# A nanobody against a plasmid stabilization protein from Nitrososphaerota

The surface this nanobody covers runs from a helix, across neighboring strands and loops, to a pair of tyrosines near the target's C-terminus. It mixes hydrophobic side chains with glutamates and arginines. The target is a plasmid stabilization system protein from Nitrososphaerota. Every structure and binding effect described here is computed, not measured.

Target sequence: MDVVGDKRDFNPVYEGLSDGPIKNVVKEIIKALKDDSIVGEHIRRNQIPQYYIQRHNIQILYRVALPQQWRLIYTFHTFNEGEKPKALLLELMNHDKYNKRFGYFKKASS

Starting nanobody: QVQLVESGGGLVQVGGSLRLSCVVSGSILNAYLMGWYRQAPGKRREMVADITLYGTTDYAGSVKGRFTISRDNAKKTSYLQMNNVKPEDTGVYYCRLAEDPDYWGQGTQVTVSS

Co-folded model of the target and the binder:
Amino acid sequence: MDVVGDKRDFNPVYEGLSDGPIKNVVKEIIKALKDDSIVGEHIRRNQIPQYYIQRHNIQILYRVALPQQWRLIYTFHTFNEGEKPKALLLELMNHDKYNKRFGYFKKASS
Amino acid sequence: QVQLVESGGGLVQVGGSLRLSCVVSGSILNAYLMGWYRQAPGKRREMVADITLYGTTDYAGSVKGRFTISRDNAKKTSYLQMNNVKPEDTGVYYCRLAEDPDYWGQGTQVTVSS
Repeated sequence: MDVVGDKRDFNPVYEGLSDGPIKNVVKEIIKALKDDSIVGEHIRRNQIPQYYIQRHNIQILYRVALPQQWRLIYTFHTFNEGEKPKALLLELMNHDKYNKRFGYFKKASS
Repeated sequence: QVQLVESGGGLVQVGGSLRLSCVVSGSILNAYLMGWYRQAPGKRREMVADITLYGTTDYAGSVKGRFTISRDNAKKTSYLQMNNVKPEDTGVYYCRLAEDPDYWGQGTQVTVSS
């Protein structure tokens, strides 16, 4: 399927990464999605942060753990009736931003 | 419920080899990232190696070229092959399944002796 990155929360973060383990794994995920493979954890609708619902009007969210506690958030979207869905790479973020986005301010996880 | 059980730790001589295993049991999870961490006495737990579902690896600089992580997805098992071990490799080794929340094993002791 086609893979498209969000111009605010994915593209500039991804392009700003130096070559290294995080960027290599994101490339692997993009290749898997292009080959119609679903990777990562499906987030239940009631656990989706309001940010993504309001910004992208989505009901499906996937989360992939990356090296160094980074996260990739993506979804599938059909832009036009009868077209194949596209994978939308919504956000690429470090551990601190992920905890803020998902509301995890707990000290129990390391 | 998910459990991680490490095995293969023990005493090994400097320059020797040891293979650690971690078996994941419980509910079937499609864990994209599995890893090994270690903690020496008086130090913080540090990453040793990570491996993705498709076999992409990452290593701490201190073990690169000596340690190899692998996984067998059919057996829900990860392996850490430790070669040419050094005294600084001594510590408790923890298996990690990178989910939310993370799952950790109880740890297995590795002691490198001269």

Numbering is sequential along each chain, not by an antibody scheme. At the start, the binder's CDR1 and CDR2 lie against the target helix bearing V25, E28 and I29, while CDR3 faces target E41, R63, R71 and Y98. All substitutions are in the binder. Each round is compared with the reference, the best design up to that point.

## Round 1: P101Q

Binder P101, in CDR3, has no steady contact with the target. Carrying P101Q, the binder is predicted to attach more firmly, and this becomes the reference.

The glutamine packs against target Y104. Binder E99 gains a backbone hydrogen bond to target R71, and binder D100 trades its contact with target R63 and its salt bridge to R71 for backbone hydrogen bonds to E41 and Y98. Removing the proline probably lets the loop settle differently.

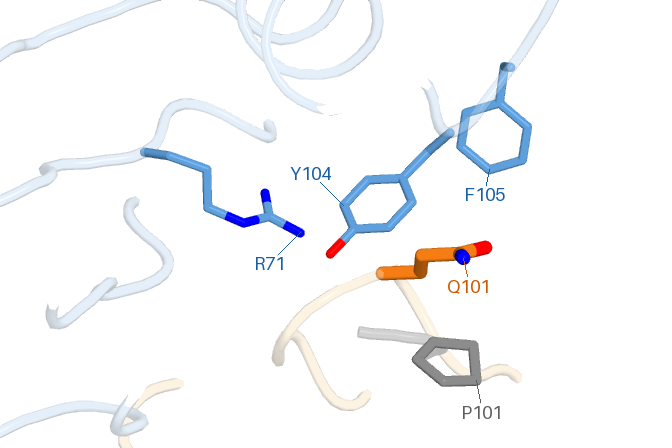
P101Q near target R71, Y104 and F105, with the old side chain gray, the new one orange and target residues blue. Here and below, any dashes link polar atoms that lie close in one sampled model; only those that persist from model to model count as bonds in the text.

## Round 2: Y32R and Y54D

Binder Y32, in CDR1, packs against target V25, I29 and V64 and hydrogen-bonds to E28. Binder Y54, in CDR2, rests on target E28, A32 and V39. Predicted affinity following Y32R and Y54D turns out far lower.

No reliable complex emerges. Either change could be responsible: arginine brings charge into a hydrophobic patch, and aspartate would face the acidic target E28.

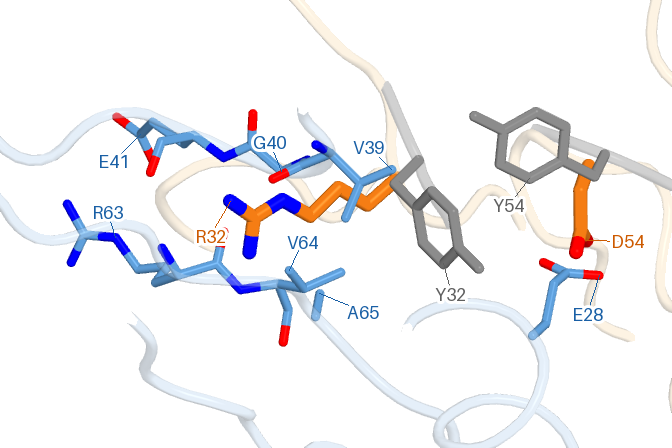
Y32R and Y54D laid onto the reference pose, near target E28, V39, E41 and V64.

## Round 3: Y32N

Here binder Y32 alone is replaced, at its seat among target V25, E28, I29 and V64. In summary, Y32N is a large predicted setback.

The model cannot place the binder with confidence. Asparagine can hydrogen-bond, but is probably too short and polar to replace the ring against the target's aliphatic side chains.

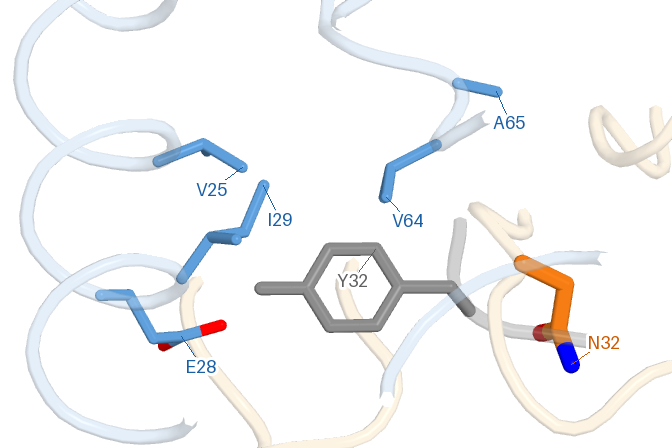
Y32N laid onto the reference pose, near target V25, E28, I29 and V64.

## Round 4: A98F

Binder A98, in CDR3, only grazes target A65. The computation for A98F gives much weaker binding.

There is no dependable pose to inspect. A light contact need not mean spare room, and a phenyl ring may simply not fit against this target strand.

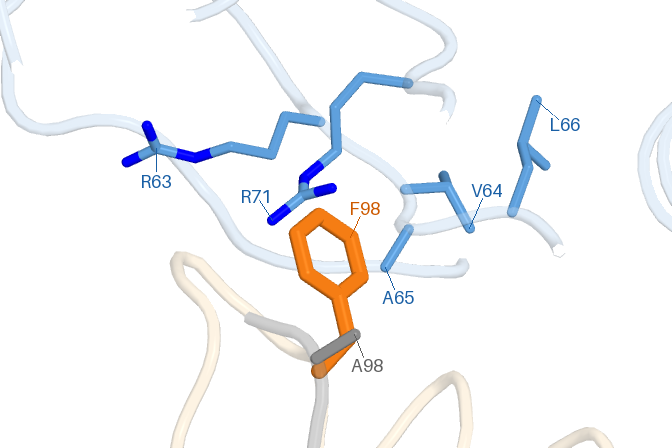
A98F laid onto the reference pose, near target R63, A65, L66 and R71.

## Round 5: Y54L

Binder Y54 lies across target E28, A32 and V39. Variant Y54L has higher predicted affinity than the reference and replaces it.

Leucine packs only against target E28, to which binder T56 adds a backbone hydrogen bond. Binder Y32 loses target V25, and binder D100 its backbone bond to target E41. The smaller side chain may let CDR2 sit better on the helix, though the contacts do not clearly explain the gain.

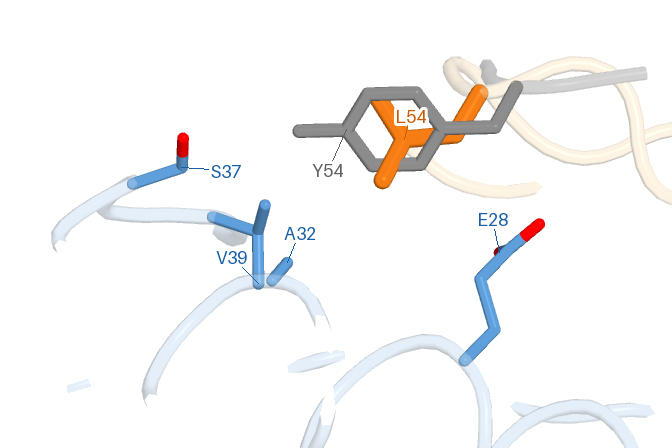
Y54L near target E28, A32, S37 and V39.

## Round 6: Y32K and D102P

Binder Y32 now packs against target I29, V39 and V64, still bonded to E28. Binder D102, in CDR3, packs against and hydrogen-bonds to target Q69 and forms a salt bridge with R71. Carrying Y32K and D102P, the binder is expected to attach far less firmly.

Its placement becomes uncertain. Lysine seems a poor match for the hydrophobic patch, and proline cannot make the salt bridge, but their effects cannot be separated.

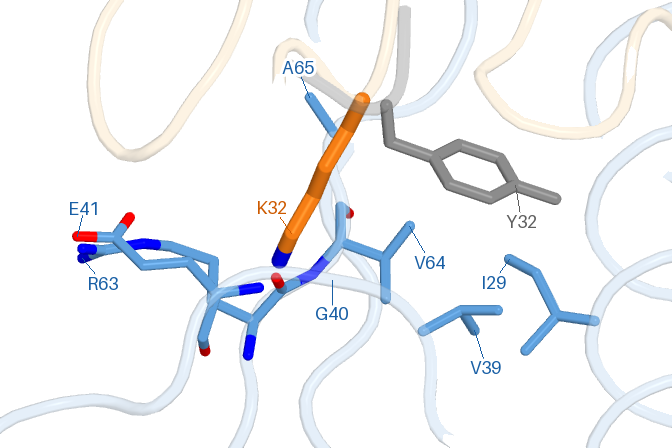
Y32K laid onto the reference pose, near target I29, V39, E41 and V64.

## Round 7: Y32I and D102L

The same binder positions change: Y32, in the hydrophobic patch beside target E28, and D102, paired with target Q69 and R71. Modelled affinity following Y32I and D102L comes out far lower.

No convincing arrangement is found. Both replacements are hydrophobic and lack side-chain hydrogen bonding, so losing the polar contacts at either site could account for this.

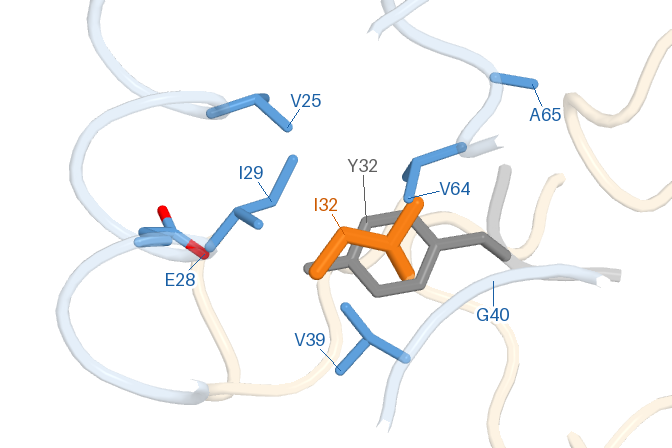
Y32I near target V25, E28, I29, V39 and V64.

## Round 8: L54K and D100G

Binder L54 packs against target E28, and binder D100 makes backbone hydrogen bonds to target R71 and Y98. Taken together, L54K and D100G are a major predicted setback.

The complex is no longer well defined. Lysine might have paired with target E28, but any benefit is hidden. Glycine may loosen CDR3, although neither substitution is isolated.

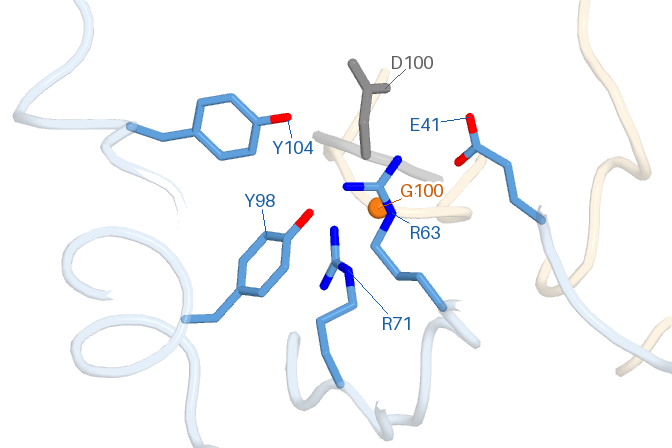
D100G laid onto the reference pose, near target E41, R63, R71 and Y98.

## Round 9: T56K and E99N

Binder T56, in CDR2, hydrogen-bonds to target E28. Binder E99 lies against the like-charged target E41 and makes a backbone bond to R71. For T56K with E99N, computed binding is much weaker.

The binder finds no trustworthy pose. Asparagine should relieve the charge repulsion, so suspicion falls on the long lysine replacing a compact threonine, but this remains unproven.

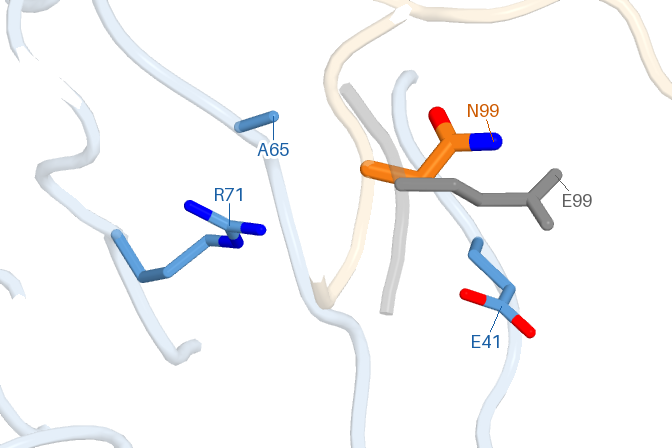
E99N laid onto the reference pose, near target E41, A65 and R71.

## Round 10: D58F

Binder D58, in CDR2, packs against target P21. Variant D58F has lower predicted affinity than the reference.

The ring reaches target P21, N24 and V25. Binder Y32 regains target V25 and binder D100 its backbone bond to target E41, while binder T56 loses its backbone bond to target E28. Broader contact does not help, perhaps because the bulk disturbs how CDR2 sits.

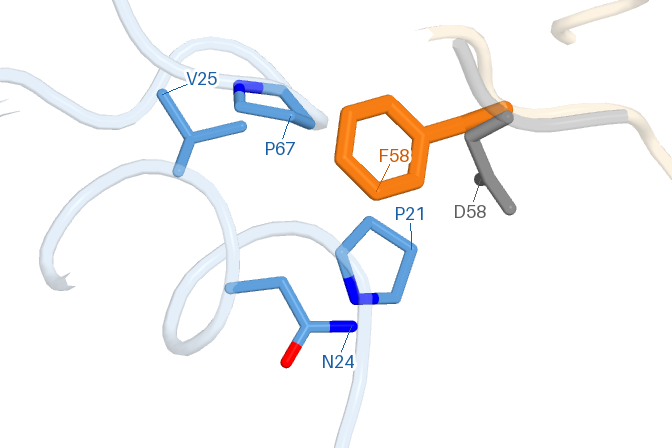
D58F near target P21, N24, V25 and P67.

## Round 11: A98P and E99R

Binder A98 just brushes target A65, and binder E99 still lies against target E41. Carrying A98P and E99R, the binder is predicted to hold more firmly, and both pass into the reference.

Proline packs against target A65. Arginine forms a salt bridge with target E41 and keeps the backbone bond to R71. Turning repulsion into attraction is a likely reason, but the compact proline may also contribute by filling space and stiffening the loop.

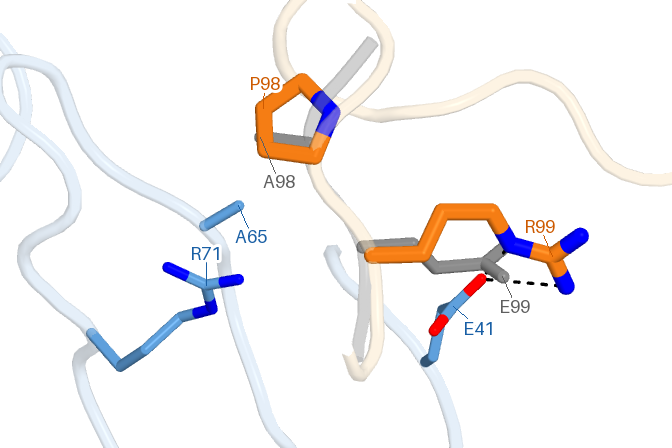
E99R and A98P near target E41, A65 and R71.

## Round 12: D58Y

Binder D58 still rests on target P21. Predicted affinity following D58Y turns out lower.

Tyrosine covers target P21, N24 and V25, as phenylalanine did. The contacts reveal no obvious fault, but both results suggest that this edge prefers a small or acidic residue to an aromatic one.

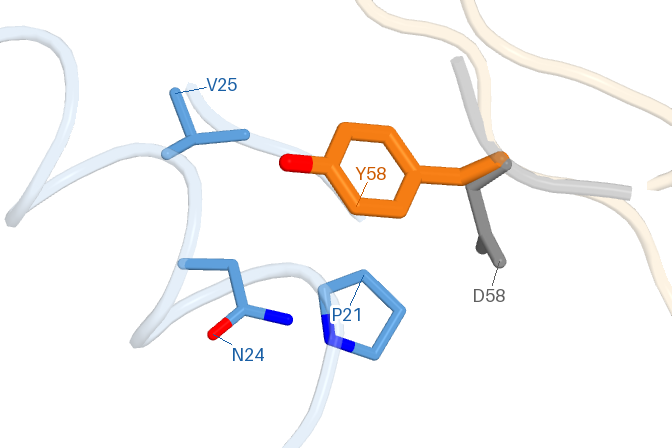
D58Y near target P21, N24 and V25.

## Round 13: D102G

Binder D102 holds its hydrogen bond to target Q69 and its salt bridge to R71. D102G amounts to a large predicted setback.

The binding mode becomes unreliable, this time from a change at D102 alone. The carboxylate probably anchors CDR3, which also fits the results for pairs containing proline or leucine here.

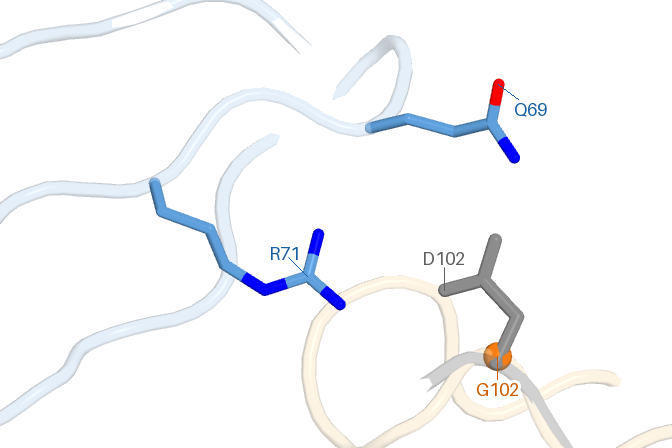
D102G laid onto the reference pose, near target Q69 and R71.

## Round 14: I28T

Binder I28, in CDR1, makes no lasting contact with the target. Computed binding for I28T is tighter, and the threonine joins the reference.

It makes no steady contact either, so the interface does not explain the gain. An indirect effect on the shape of CDR1 is possible.

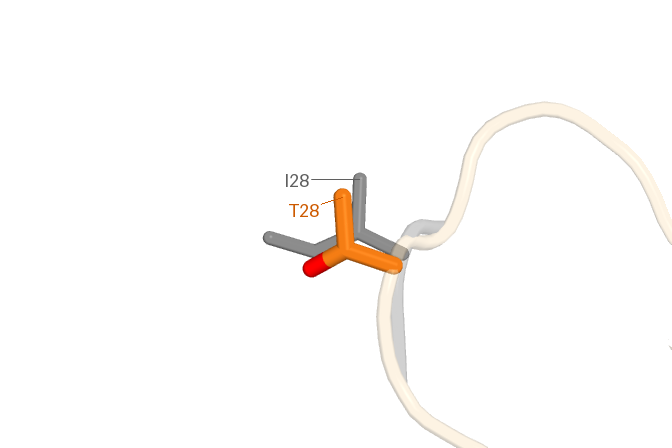
I28T, with no target residue close enough to be drawn.

## Round 15: L29G and T52N

Binder L29, in CDR1, lightly touches target E41. Binder T52, in CDR2, packs against target V25 and hydrogen-bonds to E28. The variant with L29G and T52N has far lower predicted affinity than the reference.

The model settles on no credible complex. Glycine could destabilize CDR1, or asparagine could fail to reproduce threonine's combination of a methyl for packing and a hydroxyl for bonding.

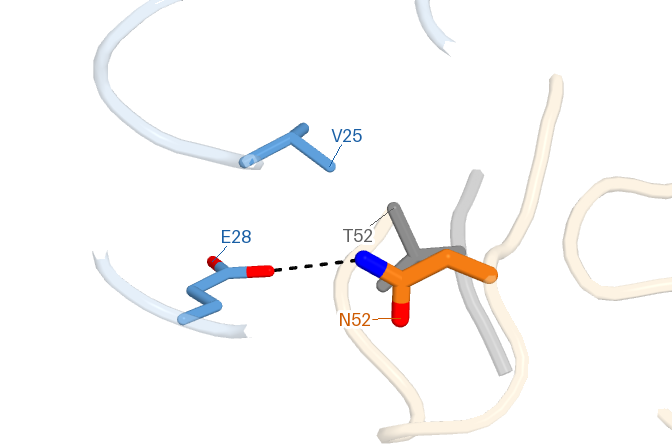
T52N near target V25 and E28.

## Round 16: T56N and R96H

Binder T56 hydrogen-bonds to target E28, and binder R96, at the base of CDR3, sits near the like-charged target R71. Carrying T56N and R96H, the binder is expected to attach more firmly, and both are kept.

The asparagine only skims target N24, V25 and E28, and the histidine barely reaches Q69. Binder D102 adds packing against target Q69. Relief of repulsion from target R71 is a plausible reason, though neither change is tested alone. The threonine's hydrogen bond appears dispensable.

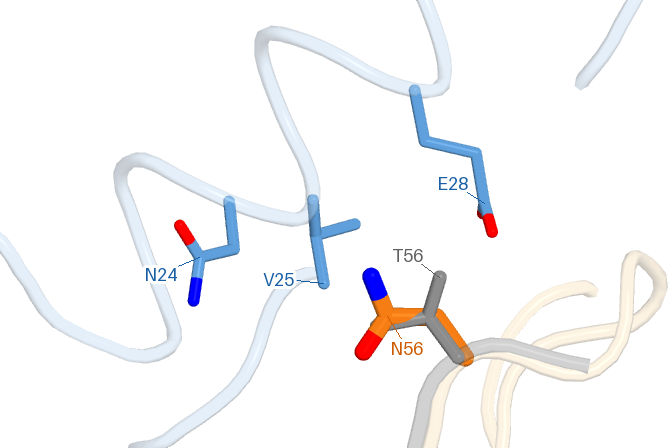
T56N near target N24, V25 and E28.

## Round 17: T52N and D100S

Binder T52 packs against target V25 and E28 and bonds to the latter. Binder D100 makes a backbone hydrogen bond to target Y98. Modelled affinity following T52N and D100S is far lower.

The pose is too uncertain to read. T52N is shared with round 15, which points toward a need for threonine, but serine may also do harm.

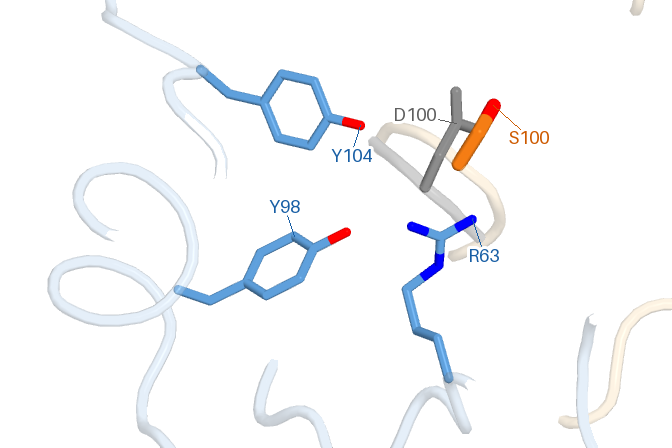
D100S laid onto the reference pose, near target R63, Y98 and Y104.

## Round 18: D100K

Binder D100 meets target Y98 through a backbone hydrogen bond. On its own, D100K is a predicted setback.

Lysine keeps that bond and adds packing against target R63 and Y104. Placing a positive charge beside the arginine probably costs more than the packing returns.

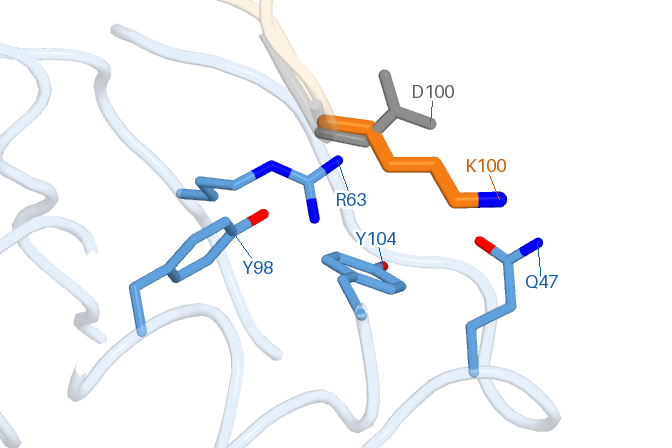
D100K near target Q47, R63, Y98 and Y104.

## What this target wants from a binder

The best design is the reference from round 16, carrying I28T, Y54L, T56N, R96H, A98P, E99R and P101Q. It is predicted to bind far better than the starting nanobody, with a confidently modelled interface.

Final nanobody: QVQLVESGGGLVQVGGSLRLSCVVSGSTLNAYLMGWYRQAPGKRREMVADITLLGNTDYAGSVKGRFTISRDNAKKTSYLQMNNVKPEDTGVYYCHLPRDQDYWGQGTQVTVSS

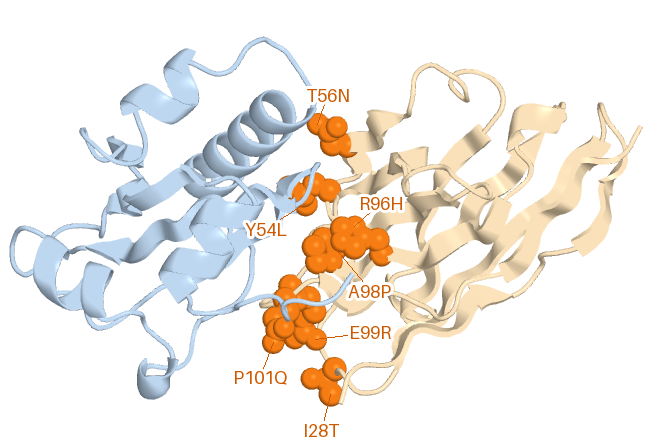
The whole final complex, with the target pale blue, the binder pale orange and side chains that differ from the start as orange spheres.

The predictions favor two anchors, each sensitive to a single substitution. Binder Y32 lays its ring against target I29, V39 and V64 and hydrogen-bonds to E28. Binder D102 offers a carboxylate to target Q69 and R71. Around them, binder T52 appears to suit target V25 and E28, leucine is preferred to tyrosine at binder position 54, and binder L33, never varied, covers target A65, L66 and P67.

In CDR3, the predictions favor matching the local charge: binder R99 opposite target E41, aspartate over lysine at binder position 100 near target R63, and histidine over arginine at binder position 96 near target R71. The evidence for positions 96 and 99 comes from paired changes. A compact residue at binder position 98 fits against target A65, and binder Q101 reaches target Y104.

The predictions argue against replacing either anchor, putting an aromatic ring at binder position 58 or phenylalanine at 98, and assuming that more contact means tighter binding.